The target is a LysM peptidoglycan-binding domain-containing protein from a Tissierellia bacterium, or possibly one domain of it. Its binding site combines a helix, strands and loops, and the binder is a nanobody (VHH).

Target sequence: MKKKRYRITNKIRFYTFLTLTLIIGGIFTSTLLSTARAYSDPVDIPYEEVIVAEGDTLWYIAVEFTPQSYDVREMIYNIRQLNHLETVSIYPGDKIKVPIIDGKK

Starting nanobody: QVQLVESGGGLVQAEGSLRLSCLVSGDIPSIYPMGWYRQAPGKQREFVARIRSNGRTEYADSVRGRFTISKDNSKKTLYLQMGSLQPEDTAVYYCRLISRYGYWGQGTQVTVSS

Folding the sequences together gives this model.
């Protein structure tokens, strides 16, 4: 007759390892899911239209519409991309799209 | 800190008029551009009217001739006079200090009934 204690010890050790493996796997999976969420959906940046007036330059408009915490050169880049501008030349009467950038409080 | 507080919204009948006010608190240069924006339910926020740093006024095509933007520097208040209102003008209207801070007000509801 085999000792009942010996078989119970093996089952306890097996279930202990299985439980720890599931807990560790669950923690790892949860961490991976959290990391994957850092690659969220593309941000659709709203814009507003600005009508170019006599004396306006792309630089003047960019400075005027850029919050202090944002890089004006990046604003100029974004304006050029939104408007498909090959150069920085703009003329009175043009309508240009300028990204709406919220300021930092 | 600069704060923007809109007022003057409400319910008005079609073809009616309404004047929105935006009180600016804090120390700001008088030449910073300011504007009004609106957001209808289920739509993105859109430009309505703006005063540029050089004092020039600009309007969205949908409101040109009906709305007038103005500002009173002594009262630190931006106004939007809205006339010939139509149901499609129904939205939450936001005041914005465009440059430097990019701040938005809390919004004021304008509802135009037919």
């Amino acid at each position: 007759m085999k000792k009942k204690r010996y078989r119970i010890t093996n089952k306890i050790r097996f279930y202990t390892f299985l439980t720890l493996t599931l807990i560790i796997g669950g923690i790892f999976t949860s961490t991976l899911l959290s990391t994957a969420r850092a690659y969220s959906d593309p941000v659709d940046i709203p814009y507003e239209e600005v009508i170019v007036a006599e004396g306006d330059t792309l630089w003047y408009i960019a400075v005027e519409f850029t919050p202090q915490s944002y890089d004006v050169r990046e604003m100029i880049y974004n304006i050029r991309q939104l408007n498909h501008l090959e150069t920085v030349s703009i003329y009175p009467g043009d309508k240009i799209k300028v990204p709406i950038i919220d300021g930092k409080k | 800190q600069v704060q923007l507080v809109e007022s003057g919204g409400g319910l008005v009948q079609a073809e009616g008029s309404l004047r929105l006010s935006c009180l600016v608190s804090g120390d700001i240069p008088s030449i910073y551009p300011m504007g009004w924006y609106r957001q209808a339910p289920g739509k993105q926020r859109e430009f309505v009217a703006r005063i540029r740093s050089n004092g020039r006024t600009e309007y969205a095509d949908s409101v040109r001739g009906r709305f007038t933007i103005s500002k009173d520097n002594s009262k630190k208040t931006l106004y939007l006079q809205m006339g010939s209102l139509q149901p499609e003008d129904t939205a939450v209207y936001y005041c914005r200090l465009i440059s430097r801070y990019g701040y938005w007000g809390q919004g004021t509801q304008v509802t135009v009934s037919s």

Each chain is numbered sequentially, with no antibody numbering scheme. On the target, the site includes the strand from E48 to I51, the helix carrying E64 and F65, and the loops around Q68 and D102. All structures and outcomes here come from computation, not from experiment.

Problem. In the nanobody's CDR3, G102 lies at the fringe of the interface. How does G102A compare with the starting design?

Solution. The candidate ranks higher and becomes the best design so far. Glycine only grazes target P67 and G103, while alanine also brushes I101 and K104. Nearby, binder I98 now rests against target P67, and binder S99 and R100 gain backbone hydrogen bonds to target Q68 and S69, respectively. Alanine is less flexible than glycine and may steady the loop.

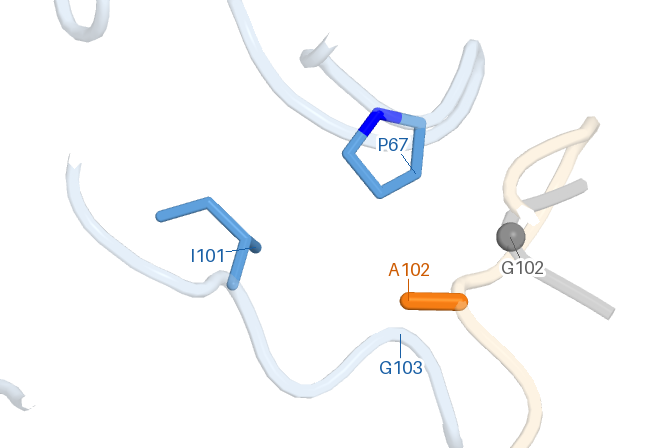
G102A is shown near target P67, I101 and G103, with the old side chain gray, the new one orange and target residues blue. These views use one predicted model apiece and draw its polar contacts as dashes; a bond that most other predictions lack is treated as absent in the text.

Problem. With A102 in place, what follows from S53R+Y101Q, in CDR2 and CDR3?

Solution. The predicted effect is negative, and neither replacement is kept. Binder S53 hydrogen-bonds to target E64 through both backbone and side chain, and binder Y101 lies against target S69, K104 and K105. The candidate cannot be placed reliably on the target. Losing either the small hydroxyl side chain or the aromatic ring could be responsible.

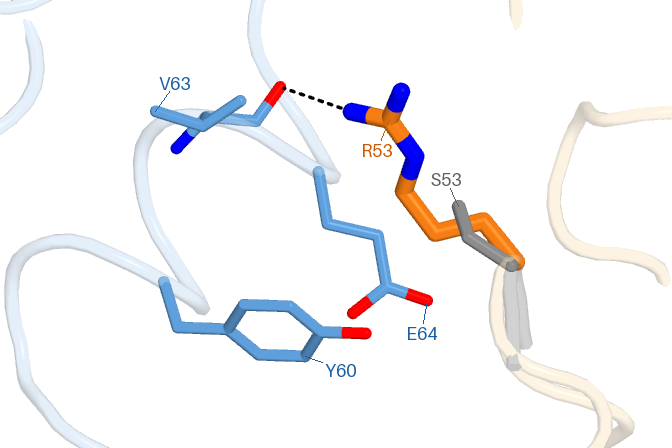
S53R is shown with target Y60, V63 and E64.

Problem. Can tyrosine stand in for a CDR2 arginine, as R52Y?

Solution. This candidate ranks far worse, so R52 stays. The arginine forms salt bridges with target D56 and E64 and leans on E64 and F65. No dependable pose emerges with tyrosine, but a neutral ring cannot form either bridge, which probably contributes to the drop.

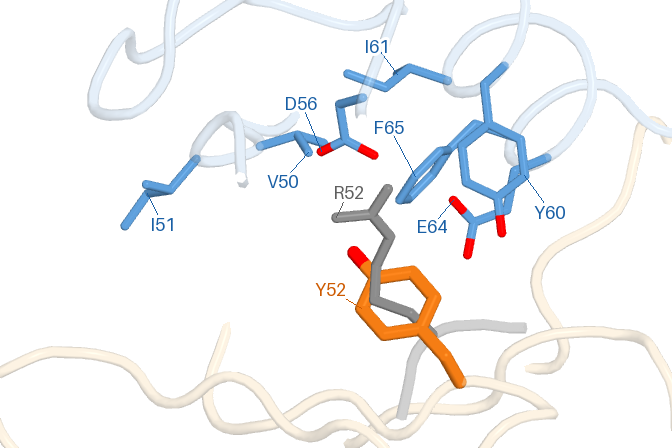
R52Y is overlaid on the earlier design's pose, near target D56, E64 and F65.

Problem. R50G removes another CDR2 arginine side chain altogether. How does the design respond?

Solution. It is expected to be a much weaker binder and is set aside. Binder R50 pairs its charge with target E48 and sits against target F65. The new arrangement is uncertain, although glycine has no side chain to do either job.

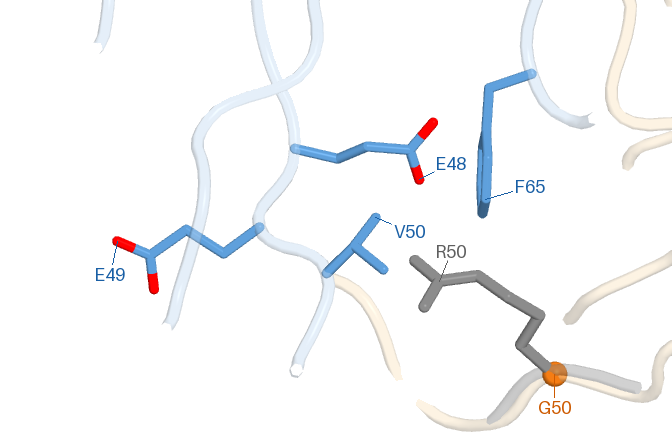
R50G is placed on the earlier pose beside target E48, E49, V50 and F65.

Problem. What about a hydrophobic side chain at that position, R50L?

Solution. Leucine also underperforms badly in silico, and R50 remains. In principle leucine could cover some of target F65, but it offers no charge to target E48. With no trustworthy pose to inspect, the inference is that hydrophobic bulk alone is insufficient.

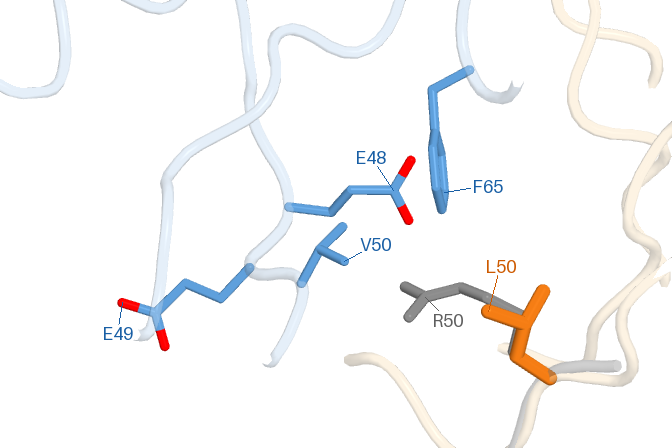
R50L is superimposed on the earlier pose, with target E48 and F65 nearby.

Problem. R100E reverses a charge in CDR3. What is the predicted effect?

Solution. It is positive, and E100 joins A102 in the best design so far. Arginine and glutamate make the same hydrogen bonds to target Q68 and S69, all through the binder's backbone, so these contacts do not explain the gain. A negative charge might suit the nearby target K104 and K105, though no salt bridge appears.

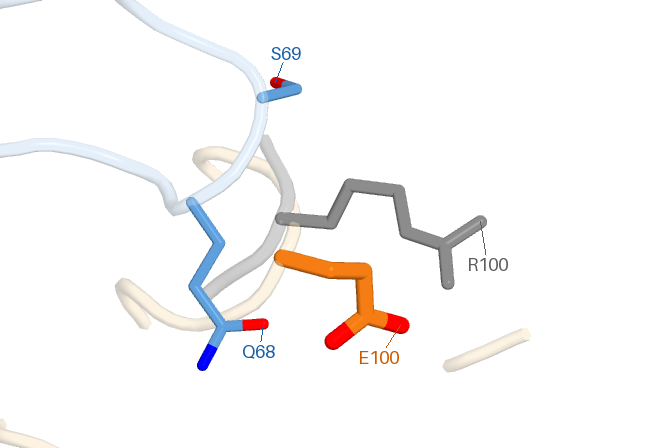
R100E appears beside target Q68 and S69.

Problem. How does P33D, in CDR1, fare?

Solution. The candidate ranks much lower and is dropped. Binder P33 rests against target E64, whereas the aspartate version has no reliable placement. A carboxylate there would plausibly repel the glutamate, and losing proline's rigidity could also loosen CDR1.

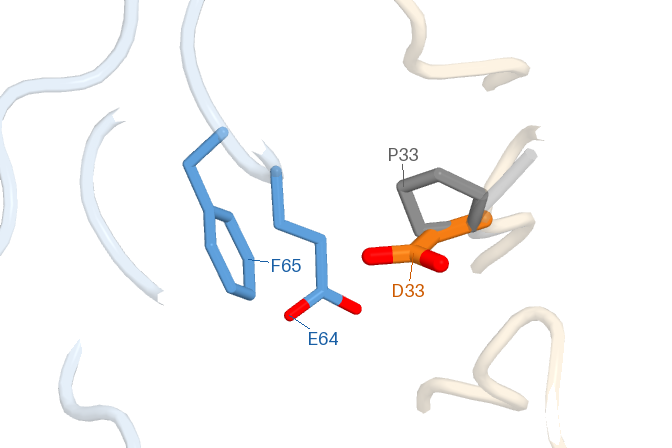
P33D is laid onto the earlier pose next to target E64 and F65.

Problem. R52K changes the CDR2 side chain while keeping its positive charge. How does it rank?

Solution. It ranks far below the best design so far, which keeps R52. At this stage the arginine bridges target D56 and E64, contacts F65 and hydrogen-bonds to the backbone of I51. Lysine yields no convincing pose. Together with the tyrosine result, this suggests that the site needs arginine's broad guanidinium group, which can engage several partners at once.

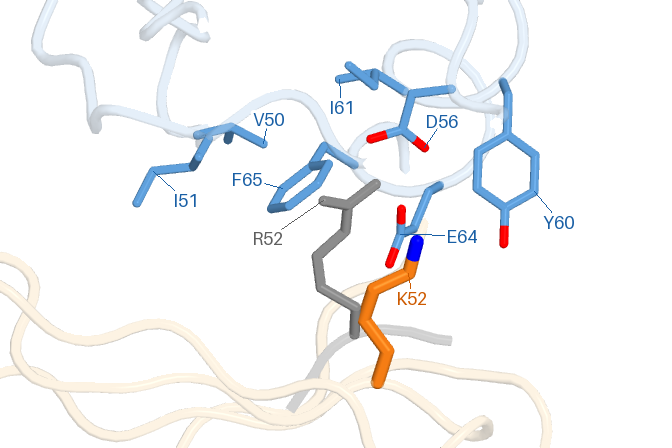
R52K is overlaid on the earlier pose among target I51, D56, E64 and F65.

Problem. What happens when that lysine comes with a larger CDR3 residue, in R52K+I98W?

Solution. The predicted effect is strongly negative, and both replacements are discarded. Besides giving up the R52 network, the candidate alters binder I98, which nestles against target F65 and P67. Its pose is unresolved. Since R52K alone already causes a large drop, little can be said of tryptophan except that it provides no rescue.

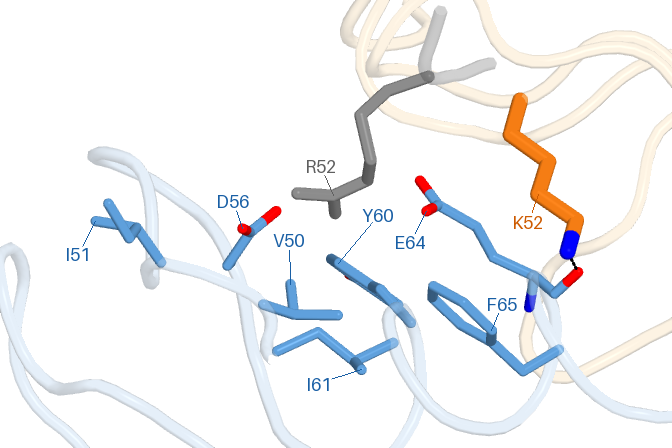
R52K is shown with target D56, E64 and F65.

Problem. Does a polar amide suit binder position 50, as in R50N?

Solution. The candidate is predicted to bind far more weakly, so arginine is retained. Here R50 reaches target E48, the backbone of E49 and the side chain of F65. Asparagine can donate hydrogen bonds, but it is short and neutral, and no firm pose results. Glycine, leucine and asparagine together point to a need for reach combined with positive charge.

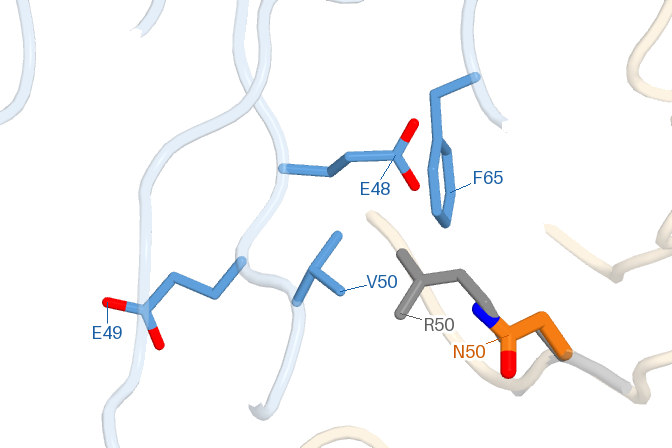
R50N is set on the earlier pose near target E48, E49 and F65.

Problem. A102S adds a hydroxyl group in CDR3. What does it change?

Solution. The candidate outperforms the best design so far in silico, and S102 is carried forward. Alanine only skims target P67, I101 and G103. Serine sits against target D102, forming one hydrogen bond between the backbones and another to its side chain. The position seems to reward a residue that stays small while offering a donor to the carboxylate.

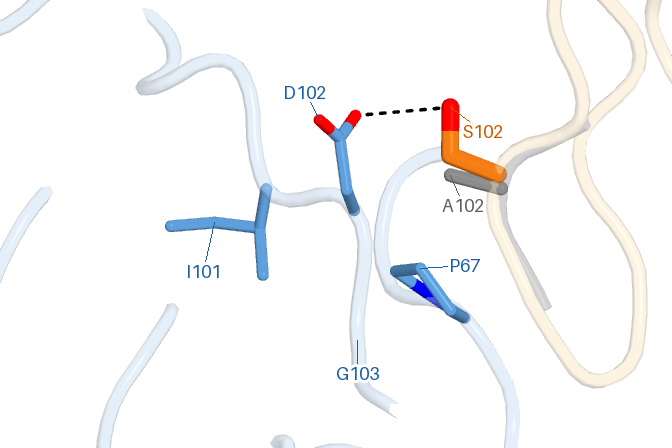
A102S is shown by target P67, I101, D102 and G103.

Problem. At the base of CDR3, what is the effect of R96V?

Solution. The design ranks far lower, and valine is rejected. Binder R96 forms a salt bridge with target E48, the same glutamate that binder R50 engages. The candidate's contacts cannot be assigned with confidence, but short, nonpolar valine cannot supply this second bridge, which is the likely cost.

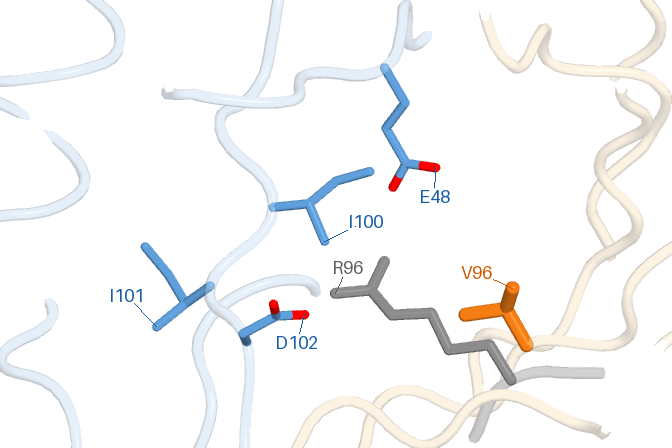
R96V is drawn with target E48, I100, I101 and D102.

Problem. How does a large aromatic residue do there, as R96W?

Solution. It underperforms by a wide margin in silico, leaving R96 in place. Tryptophan trades the bridge to target E48 for contact with target F65. Binder Y32, P33 and S102 pick up contacts with target E64, F65 and I101, respectively. However, the salt bridge from binder D61 to target K95 disappears, as do the backbone bonds from binder E100 to target Q68 and binder S102 to target D102. Extra packing apparently cannot repay the lost polar interactions.

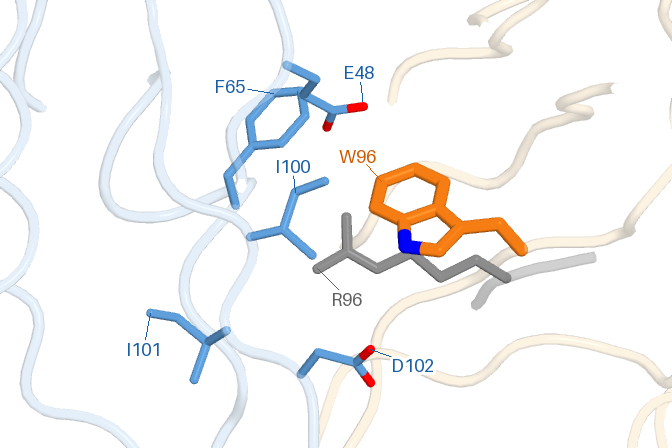
R96W is drawn with target E48, F65 and I100 to D102.

Problem. Y32R+E58D alters both CDR1 and CDR2. Where does this candidate land?

Solution. Its ranking is essentially unchanged, and the pair is not adopted. Binder position 32 hardly reaches target Q68 with either side chain. Binder E58 grazes target V50 and I51, and the shorter aspartate grazes only I51. One hydrogen bond from binder S102 to target D102 is lost. Both replaced residues seem peripheral in this pose, although opposing effects could cancel.

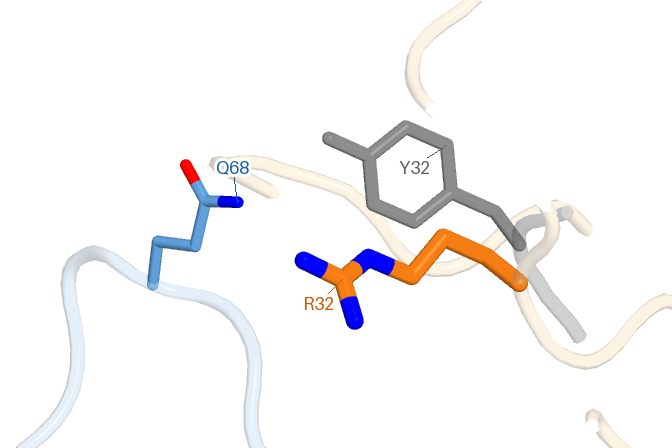
Y32R is shown next to target Q68.

Problem. Binder E100 contacts the target through its backbone. What does E100L do?

Solution. The predicted effect is large and negative, so E100 stays. The hydrogen bonds to target Q68 and S69 vanish, leucine finds no lasting contact, and the nanobody shifts. Binder P33 and S99 gain contacts with target F65, while binder I98, S99 and Y101 lose theirs with target P67, Q68 and S69, respectively. Since arginine and glutamate both support the backbone pairing, a hydrophilic side chain may help keep this loop in position.

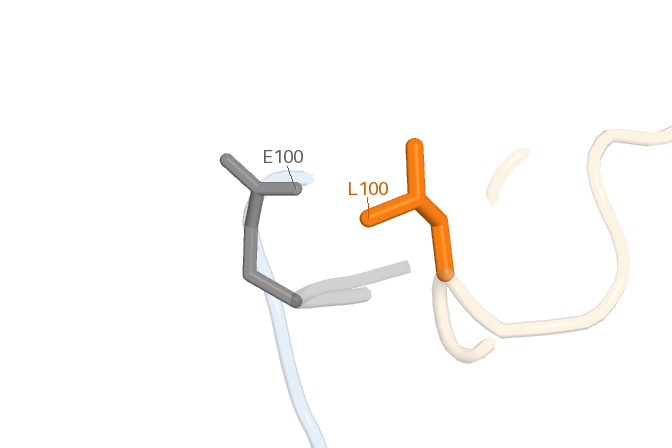
E100L is shown with the old binder laid onto the new pose and no target residue near enough to draw.

Problem. How do two CDR2 replacements together, R56I+E58Q, affect the design?

Solution. The candidate is expected to be a stronger binder, and both are kept. Binder R56 lies against target A53, which isoleucine scarcely reaches. At binder position 58, a glancing contact gives way to glutamine fitting against target I51 and hydrogen-bonding to its backbone. Binder R50 also gains contact with target V50. An amide can donate a hydrogen bond where a carboxylate cannot, a plausible advantage, but neither replacement is tested alone.

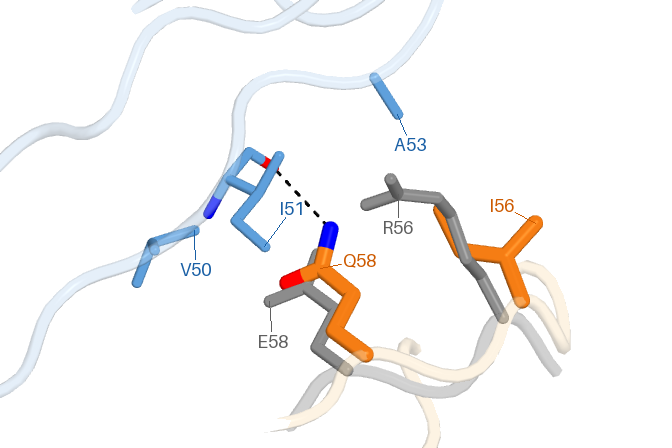
R56I+E58Q is shown with target V50, I51 and A53.

Problem. Y101W enlarges an aromatic side chain in CDR3. How does it compare?

Solution. It ranks far worse, and tyrosine is retained. Binder Y101 fits against target S69, G103 and K104, whereas tryptophan meets target I100 in a shifted pose. Binder I56, Q58 and S99 gain contacts, but binder R50 leaves target V50, and binder R52 loses its hold on target I51 and F65. The larger ring may not fit tyrosine's space, with consequences that reach CDR2.

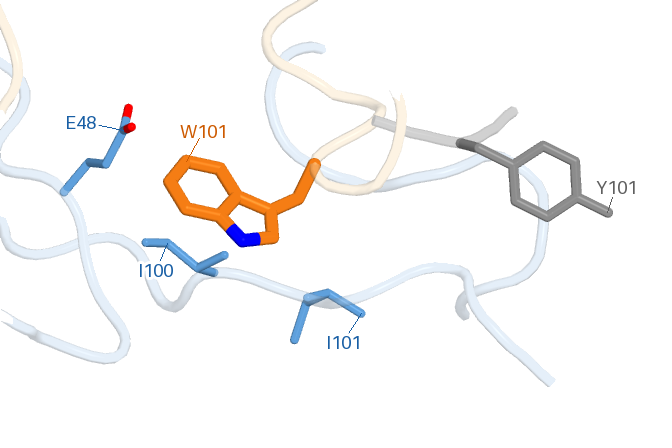
Y101W is shown near target E48, I100 and I101, with the old binder laid onto the new pose.

The best design overall carries R56I+E58Q+R100E+G102S relative to the start. It ranks far higher than the starting nanobody, and its interface is predicted with moderate confidence.

Final nanobody: QVQLVESGGGLVQAEGSLRLSCLVSGDIPSIYPMGWYRQAPGKQREFVARIRSNGITQYADSVRGRFTISKDNSKKTLYLQMGSLQPEDTAVYYCRLISEYSYWGQGTQVTVSS

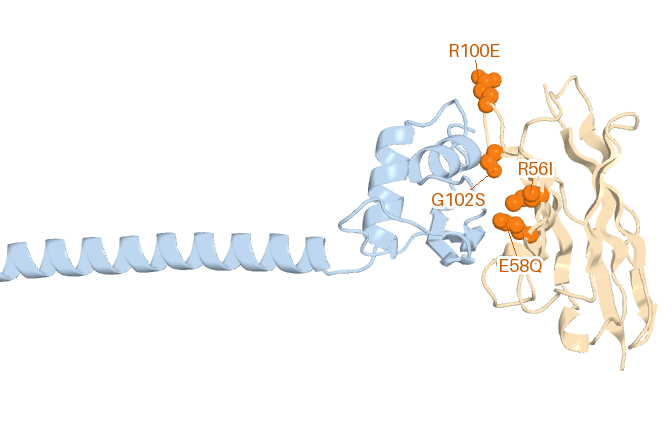
The whole final complex is shown with the target pale blue, the binder pale orange and side chains that differ from the start as orange spheres.

For this target, the predictions favor arginines at binder positions 50 and 96, facing target E48, and at binder position 52, spanning target D56 and E64. Every replacement tried at these positions ranks much lower, including lysine at 52. Binder Y37, S53, D61 and I98 add supporting contacts, though none is tested on its own.

In CDR3, the predictions favor backbone pairing with the target's loops, supported by a hydrophilic residue at binder position 100, preferably glutamate, tyrosine at 101, and a small hydrogen-bond donor such as serine at 102. In CDR2 they favor I56 and Q58 as a pair, with the glutamine reaching the backbone of target I51. They argue against aspartate at binder position 33 beside target E64, leucine at binder position 100, tryptophan at 96 or 101, and trading the arginine salt bridges for hydrophobic bulk.